# Side-chain swaps in an antibody against a Streptomyces helix-turn-helix protein

The target, a helix-turn-helix protein from Streptomyces: MSDINLWDRESWDAIRRARGIGYAEIAEATGITYKAVTKWFYGERTPSLRSQILMAKVLNIPLAEALKNITDPAVRSAIRSVIL

The starting antibody Fv, numbered sequentially along each chain: VH: QVQLVESGGGVVRPGRSLRLSCAASGFTFSSYDMNWVRQAPGKGLEWVAYIDKGGDVKYYRDSVKGRFTISRDDSKNTLYLQMNSLRTEDTAVYYCARYGFGTIGGLRALTGMDVWGLGTTVTVSS VL: DIVMTQSPLSLSVTPGEPASISCRSSQSLVTSNGITFLDWYLQKPGHSPQLLIYLVSNRASGVPDRFSGSGSGTEYTLKISRVEAEDVGVYYCMQRFYVPPTFGQGTKLEIK

Predicted structure:
Amino acid sequence: MSDINLWDRESWDAIRRARGIGYAEIAEATGITYKAVTKWFYGERTPSLRSQILMAKVLNIPLAEALKNITDPAVRSAIRSVIL
Amino acid sequence: QVQLVESGGGVVRPGRSLRLSCAASGFTFSSYDMNWVRQAPGKGLEWVAYIDKGGDVKYYRDSVKGRFTISRDDSKNTLYLQMNSLRTEDTAVYYCARYGFGTIGGLRALTGMDVWGLGTTVTVSS
Amino acid sequence: DIVMTQSPLSLSVTPGEPASISCRSSQSLVTSNGITFLDWYLQKPGHSPQLLIYLVSNRASGVPDRFSGSGSGTEYTLKISRVEAEDVGVYYCMQRFYVPPTFGQGTKLEIK
């Protein structure tokens, strides 16, 4: 249950960097503190599922691609229906 | 007349320091991510360092880490490169370059280095 | 570091004829959001580099439509439909998805 993970820190940070999106812009768009955002990308903390979903939107990462990290197909399908 | 002008190059012996400056004009400097790129005599382009808008994120090529420091002063519209412990292989023309940006999917996306300075020459020789 | 390999390294073209420069990356540059961070620069003799193409296929401001870019994966191409005298210089591809960003070794274009 708590193991649902859409997040790929290395890949998502590379996309963020290459687009030039700062941590402050992510914090503003997600409603999360600047400090918490930096800890996610430095690998010191893992973002909540809510925060992962908001970050995927900010980074324009298709949720179909992010959902590939979820191995249970029923859980993956349910999440897609709630988001859509 | 968007413009970048580098200064502070010179001839120095190995182990010495130089500080390069890049004066920006004609655009809102604080909104742009910045780079230093160098070119050794007769060679190709080599990226050196990057600093984001706001100055919170910096990264460097491995060969200069611990010796070079990129910084910016947005109140002076100026980018800096502090180069310590210079080596002969640091000999090059140094360019400052800004990343342009546009929008993809409603958010910022860098569009490449769209404005370059004229370069300043650094020569490190014994 | 990602190695960017250009070919040819030198090219001599009759004015009005097409030119094509390839750039190959040592790793795929494909990303999960479909954006590929591959740019092209021209350095004219005695000048600073200038941006030609960003994100594979987008022309920078002021760049003539005779310049076009394409490619995916590890293979990228810059094409000039009709070479003009002002196109002389060294062309560089650059990837900026992986740190450090890296340039190709350059392709010198000359007029025959």

All structures and binding outcomes here were computed, and none was measured experimentally.

## Step 1: Heavy-chain Leu107→Ile + light-chain Arg96→Leu

Leu107 lay against target Val58 and hydrogen-bonded through its backbone to target Arg19, while Arg96 bonded to the backbone of target Ala18. The pair of swaps underperformed the starting design in silico. The variant could not be placed reliably, so its contacts offered no explanation.

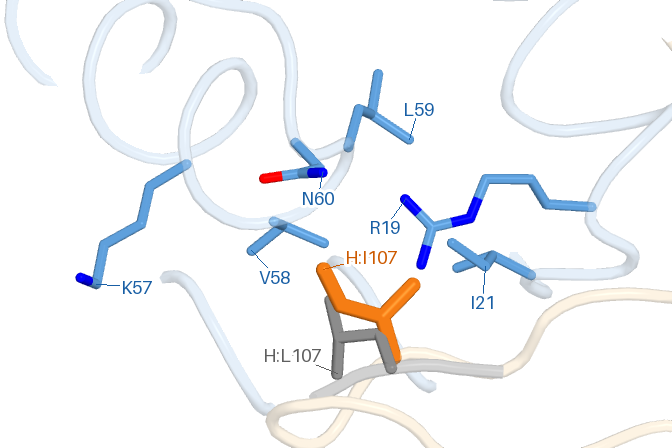
Heavy-chain Leu107→Ile overlaid on the earlier pose, with the old side chain gray, the new one orange and target residues, including Arg19 and Val58, blue. Each close-up shows one of several predicted models, with close polar atoms joined by dashes; the discussion ignores those that don't recur across predictions.

## Step 2: Heavy-chain Asp33→Tyr

Asp33 only grazed target Gly20. Tyrosine brought a predicted gain, and this design became the current lead. Tyr33 rested on Gly20 and hydrogen-bonded to the target backbone at Gly20 and Gly22. Glycines leave a loop's backbone accessible, which probably suited a flat ring tipped with a hydroxyl, although the pose also shifted and rearranged other contacts.

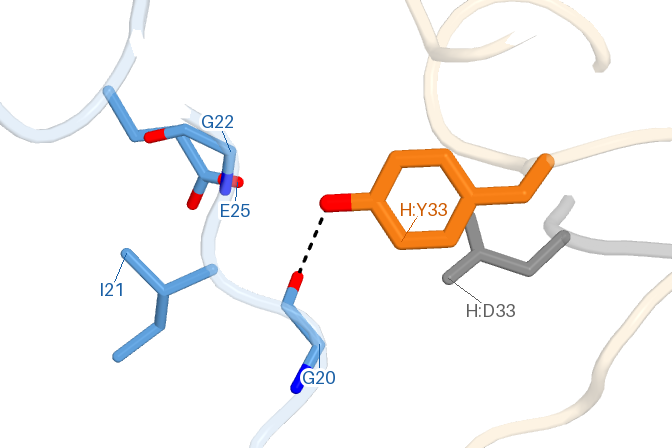
Heavy-chain Asp33→Tyr beside target Gly20, Ile21 and Gly22.

## Step 3: Heavy-chain Asp52→Glu + Arg108→Tyr

Asp52 had no consistent partner, whereas Arg108 formed a salt bridge with target Glu25 and bonded to the target backbone at Arg19 and Gly20. Together the swaps were predicted to boost binding, and both entered the current lead.

In a shifted pose, Glu52 formed a salt bridge with target Arg16, plausibly thanks to its extra methylene. Tyr108 leaned on Gly20 and bonded to Arg19 through its own backbone. This step alone could not divide the credit.

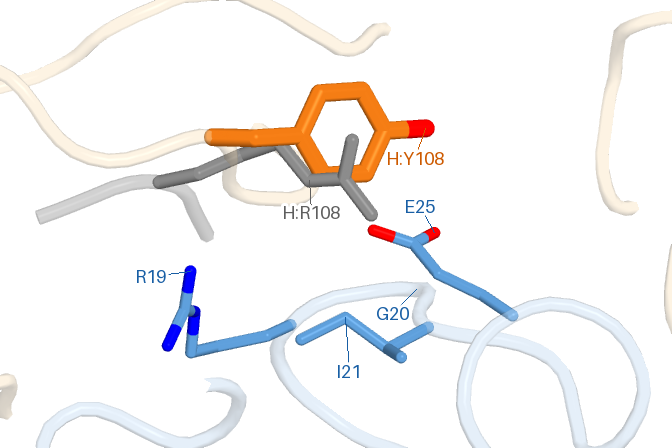
Heavy-chain Arg108→Tyr with target Arg19, Gly20 and Glu25.

## Step 4: Light-chain Arg96→Ser

Arg96 donated a hydrogen bond to the backbone of target Ala18. Serine caused a large predicted loss. Apparently too short, it made no lasting contact, and both heavy-chain Leu110 and light-chain Phe37 lost their hold on target Arg19. The arginine may therefore have kept this stretch of target aligned with both antibody chains.

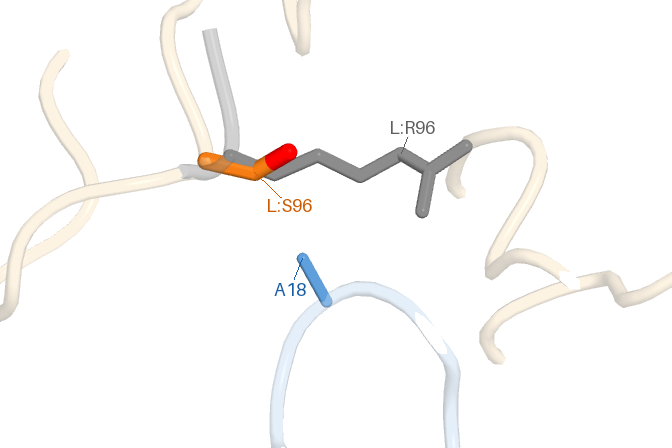
Light-chain Arg96→Ser near target Ala18.

## Step 5: Heavy-chain Val57→Pro + light-chain Asn33→Lys

Val57 sat against target Tyr23, and Asn33 brushed target Ile15, Arg19, Leu59 and Asn60. The combination was predicted to diminish binding. Pro57 kept the Tyr23 contact and Lys33 met target Asn60 and Pro62, but light-chain Arg96 lost its bond to target Ala18. That may have been the cost, and either swap could have caused it.

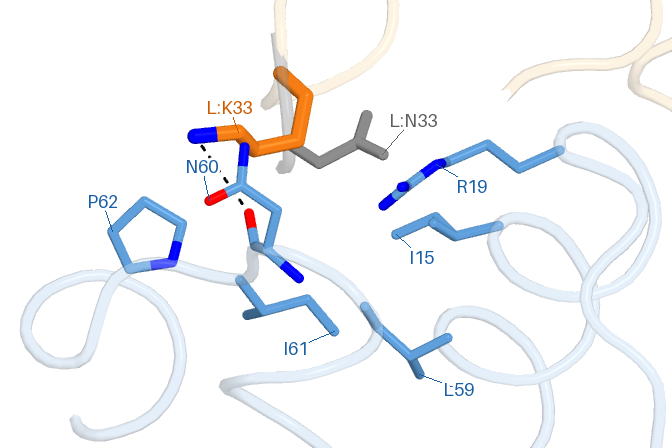
Light-chain Asn33→Lys among target Ile15, Asn60 and Pro62.

## Step 6: Light-chain Phe37→Met

The Phe37 ring covered target Ala18 and Arg19. In silico, methionine underperformed it. Met37 contacted target Ala14 and Ala18 instead, while heavy-chain Leu110 traded its backbone bond with Arg19 for one with Ala18. A flexible chain seemingly could not support Arg19 as the flat ring had.

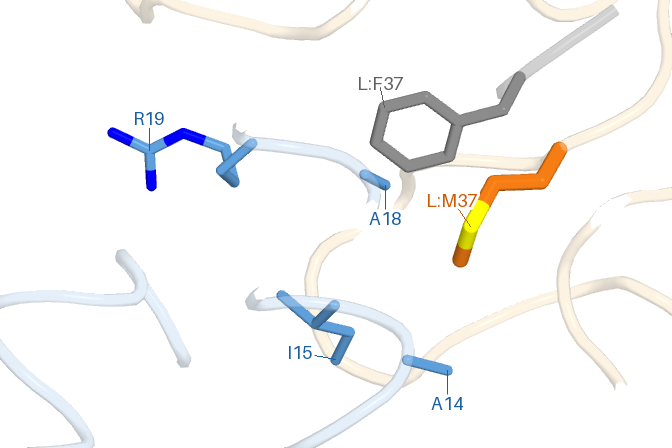
Light-chain Phe37→Met with target Ala14, Ala18 and Arg19.

## Step 7: Heavy-chain Tyr108→Asp + light-chain Val99→Gln

Tyr108 touched target Gly20 and bonded to target Arg19, and Val99 rested on target Arg17. Predicted binding hardly changed, so the current lead stayed. Asp108 kept the Arg19 bond, which used only its backbone, and Gln99 merely skimmed Arg17. The lost packing was perhaps minor, or offset by a new bond from light-chain Asn33 to the backbone of target Leu59.

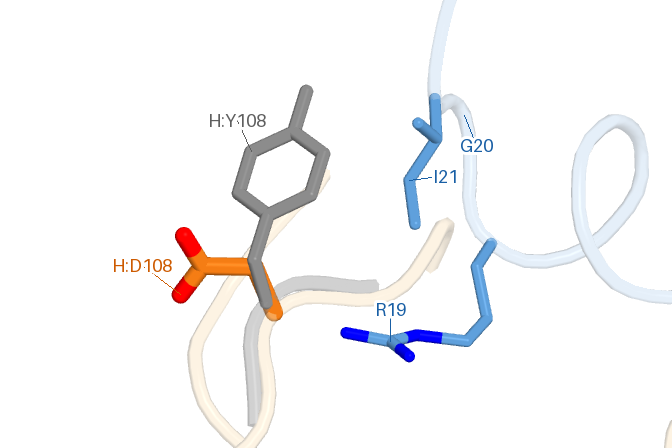
Heavy-chain Tyr108→Asp beside target Arg19 and Gly20.

## Step 8: Light-chain Val99→Ile

Val99 offered target Arg17 a small nonpolar surface. Isoleucine performed about equally in silico and was not retained. It made the same contact, suggesting that an extra carbon was tolerated but added little.

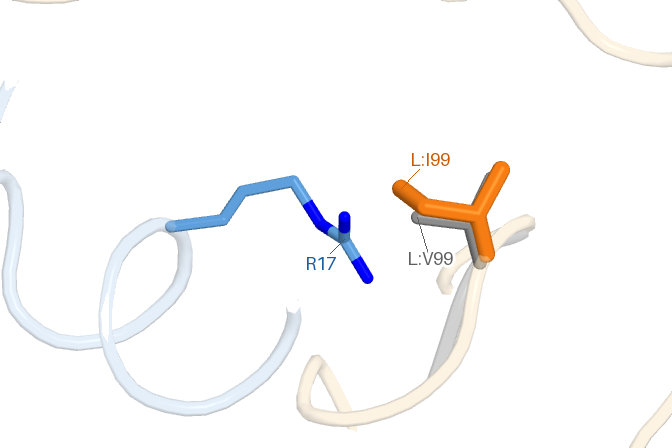
Light-chain Val99→Ile next to target Arg17.

## Step 9: Heavy-chain Val57→Trp + light-chain Phe37→Val

Val57 contacted target Tyr23, and Phe37 target Ala18 and Arg19. The result was a predicted loss. Trp57 spread over target Tyr23, Thr38 and Tyr42 and hydrogen-bonded to target Tyr34. Val37, however, scarcely reached Ala18, and heavy-chain Leu110 again let go of Arg19. The disruption around Arg19 probably outweighed anything the tryptophan added.

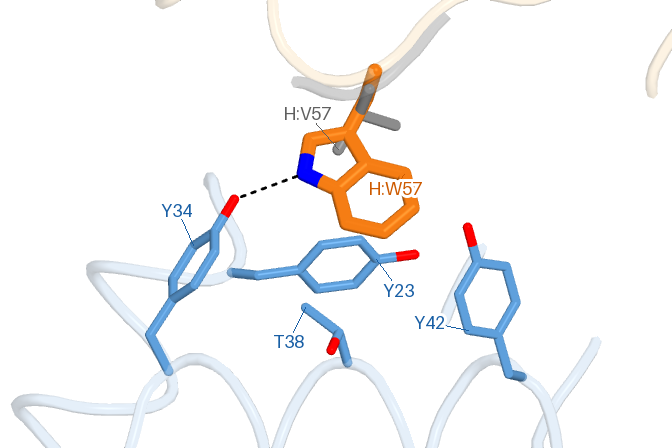
Heavy-chain Val57→Trp with target Tyr23, Tyr34, Thr38 and Tyr42.

## Step 10: Light-chain Phe37→Tyr

This swap added a hydroxyl to the ring that lay on target Ala18 and Arg19. It was predicted to diminish binding sharply. Tyr37 kept only Ala18, and the backbone bond of heavy-chain Leu110 slipped from Arg19 to Ala18. Aromatic character was evidently insufficient, perhaps because the site lacked room or a partner for the hydroxyl.

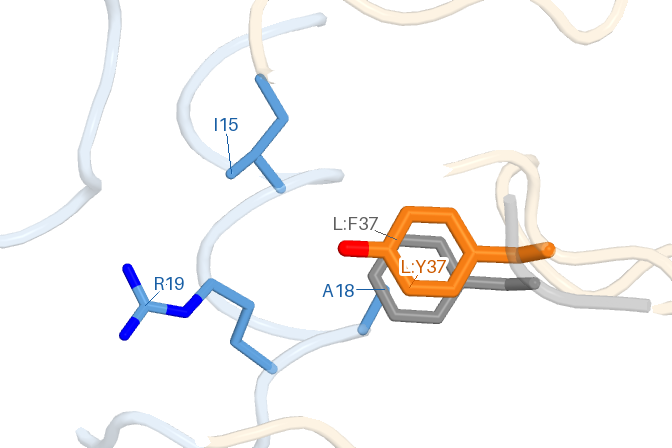
Light-chain Phe37→Tyr near target Ile15, Ala18 and Arg19.

## Step 11: Heavy-chain Glu52→Asp

Glu52 paired with target Arg16. Restoring aspartate produced a large predicted loss, and no dependable binding arrangement emerged. Since the charge was unchanged, reach was the likely issue. This supported a role for glutamate in step 3, at least alongside heavy-chain Tyr108.

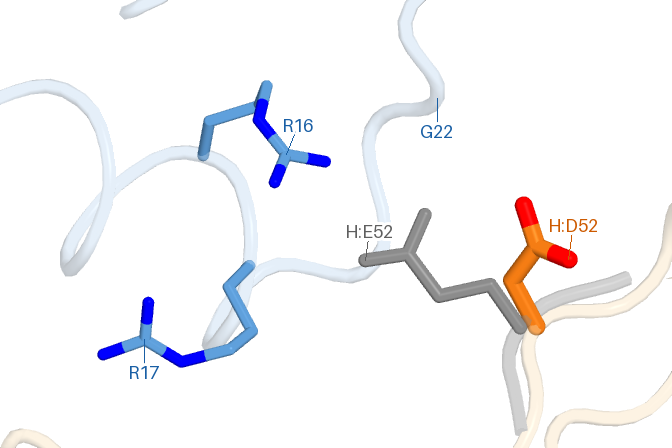
Heavy-chain Glu52→Asp with target Arg16, Arg17 and Gly22.

## Step 12: Heavy-chain Tyr50→Asp + light-chain Val99→Tyr

Both original residues pressed against target Arg17. The variant roughly matched the current lead in silico and was set aside. Asp50 found no stable partner despite its complementary charge, whereas Tyr99 maintained contact with Arg17. One ring may have compensated for the other.

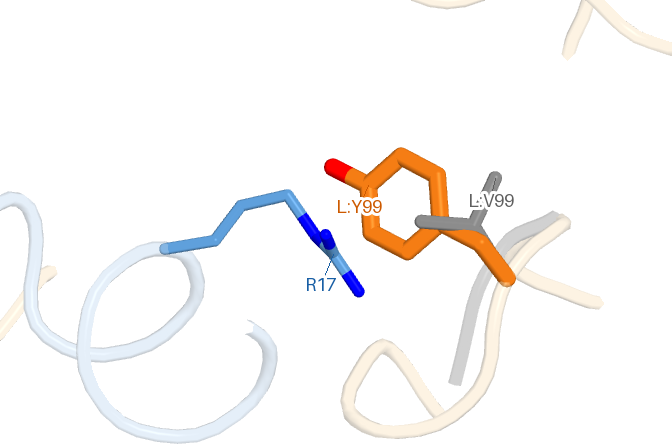
Light-chain Val99→Tyr beside target Arg17.

## Step 13: Light-chain Phe37→Lys + Arg96→Val

Phe37 and Arg96 converged on target Ala18, with the ring also touching target Arg19. Replacing both underperformed by a wide margin in silico. Lys37 held only Ala18, Val96 made no persistent contact, and heavy-chain Leu110 lost Arg19. Lysine's charge probably sat poorly near an arginine, and valine's side chain could not hydrogen-bond, though their effects were not separated.

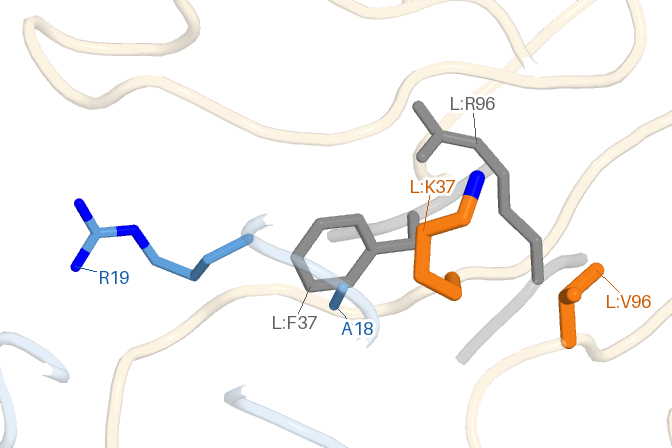
Light-chain Phe37→Lys + Arg96→Val with target Ala18 and Arg19.

## Step 14: Light-chain Phe37→Glu + Phe97→Gln

The two rings lined a target helix, Phe37 at its Ala18 and Arg19, and Phe97 at its Ala14 and Ile15. A large predicted loss followed. Glu37 touched Ala18 without forming a salt bridge to Arg19, and Gln97 disengaged. This helix face appeared to prefer nonpolar cover, even over an opposite charge.

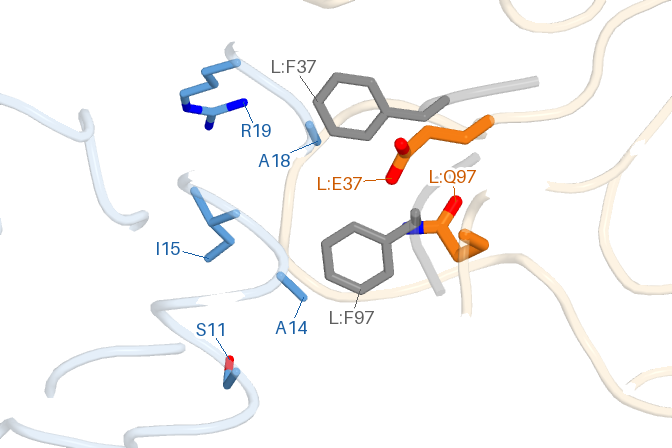
Light-chain Phe37→Glu + Phe97→Gln along target Ala14, Ile15, Ala18 and Arg19.

## Step 15: Light-chain Val99→Ile + Pro101→Tyr

Val99 touched target Arg17, while Pro101 had no regular contact. The pair outperformed the current lead in silico and was kept. Ile99 preserved the packing, and Tyr101 hydrogen-bonded to Arg17. Heavy-chain Tyr50 and the backbone of light-chain Phe97 also gained bonds to that residue, although heavy-chain Asp56 lost its bond to target Tyr34.

Because Val99→Ile alone had been neutral, Tyr101 probably drove the gain, possibly with help from isoleucine, by placing a hydroxyl where proline could not reach.

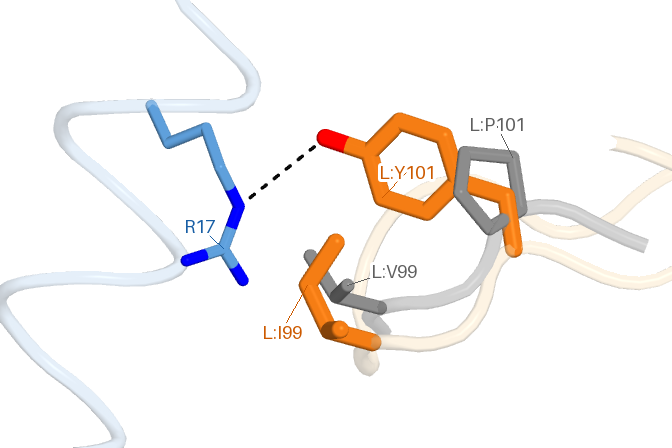
Light-chain Val99→Ile + Pro101→Tyr around target Arg17.

## The resulting design

The best design carried heavy-chain Asp33→Tyr + Asp52→Glu + Arg108→Tyr and light-chain Val99→Ile + Pro101→Tyr. It far outperformed the starting antibody in silico, and its interface was predicted with moderate confidence.

Its sequence: VH: QVQLVESGGGVVRPGRSLRLSCAASGFTFSSYYMNWVRQAPGKGLEWVAYIEKGGDVKYYRDSVKGRFTISRDDSKNTLYLQMNSLRTEDTAVYYCARYGFGTIGGLYALTGMDVWGLGTTVTVSS VL: DIVMTQSPLSLSVTPGEPASISCRSSQSLVTSNGITFLDWYLQKPGHSPQLLIYLVSNRASGVPDRFSGSGSGTEYTLKISRVEAEDVGVYYCMQRFYIPYTFGQGTKLEIK

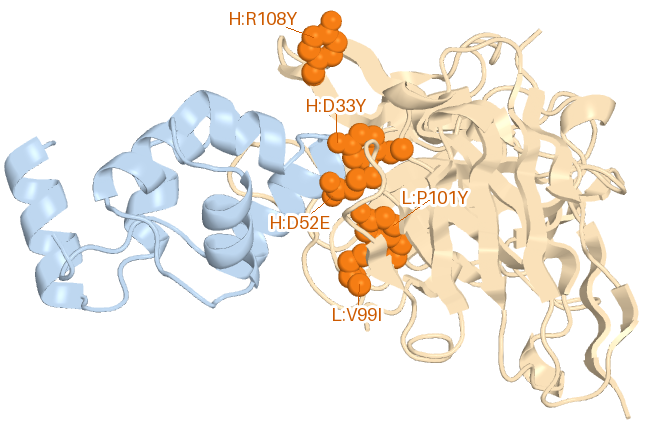
The whole final complex, with the target pale blue, the antibody pale orange and side chains that differ from the start as orange spheres.

## What this target wants from a binder

The predictions favored a grip centered on target Ala14 to Gly20, where a helix ran into a loop. On the light chain, this called for nonpolar rings at Phe37 and Phe97, the long hydrogen-bond donor Arg96 for the backbone of target Ala18, and probably Tyr101 for target Arg17. On the heavy chain, it called for Tyr33 against target Gly20, an acid as long as Glu52 for target Arg16, and the Leu110 backbone paired with that of target Arg19.

Light-chain position 99 accepted varied side chains, and heavy-chain positions 50 and 108 appeared tolerant in paired swaps. The predictions disfavored shortening heavy-chain Glu52 or replacing light-chain Arg96 or Phe37, even when the ring gained only a hydroxyl. Preserving these central contacts appeared to matter more than adding new ones at the edge.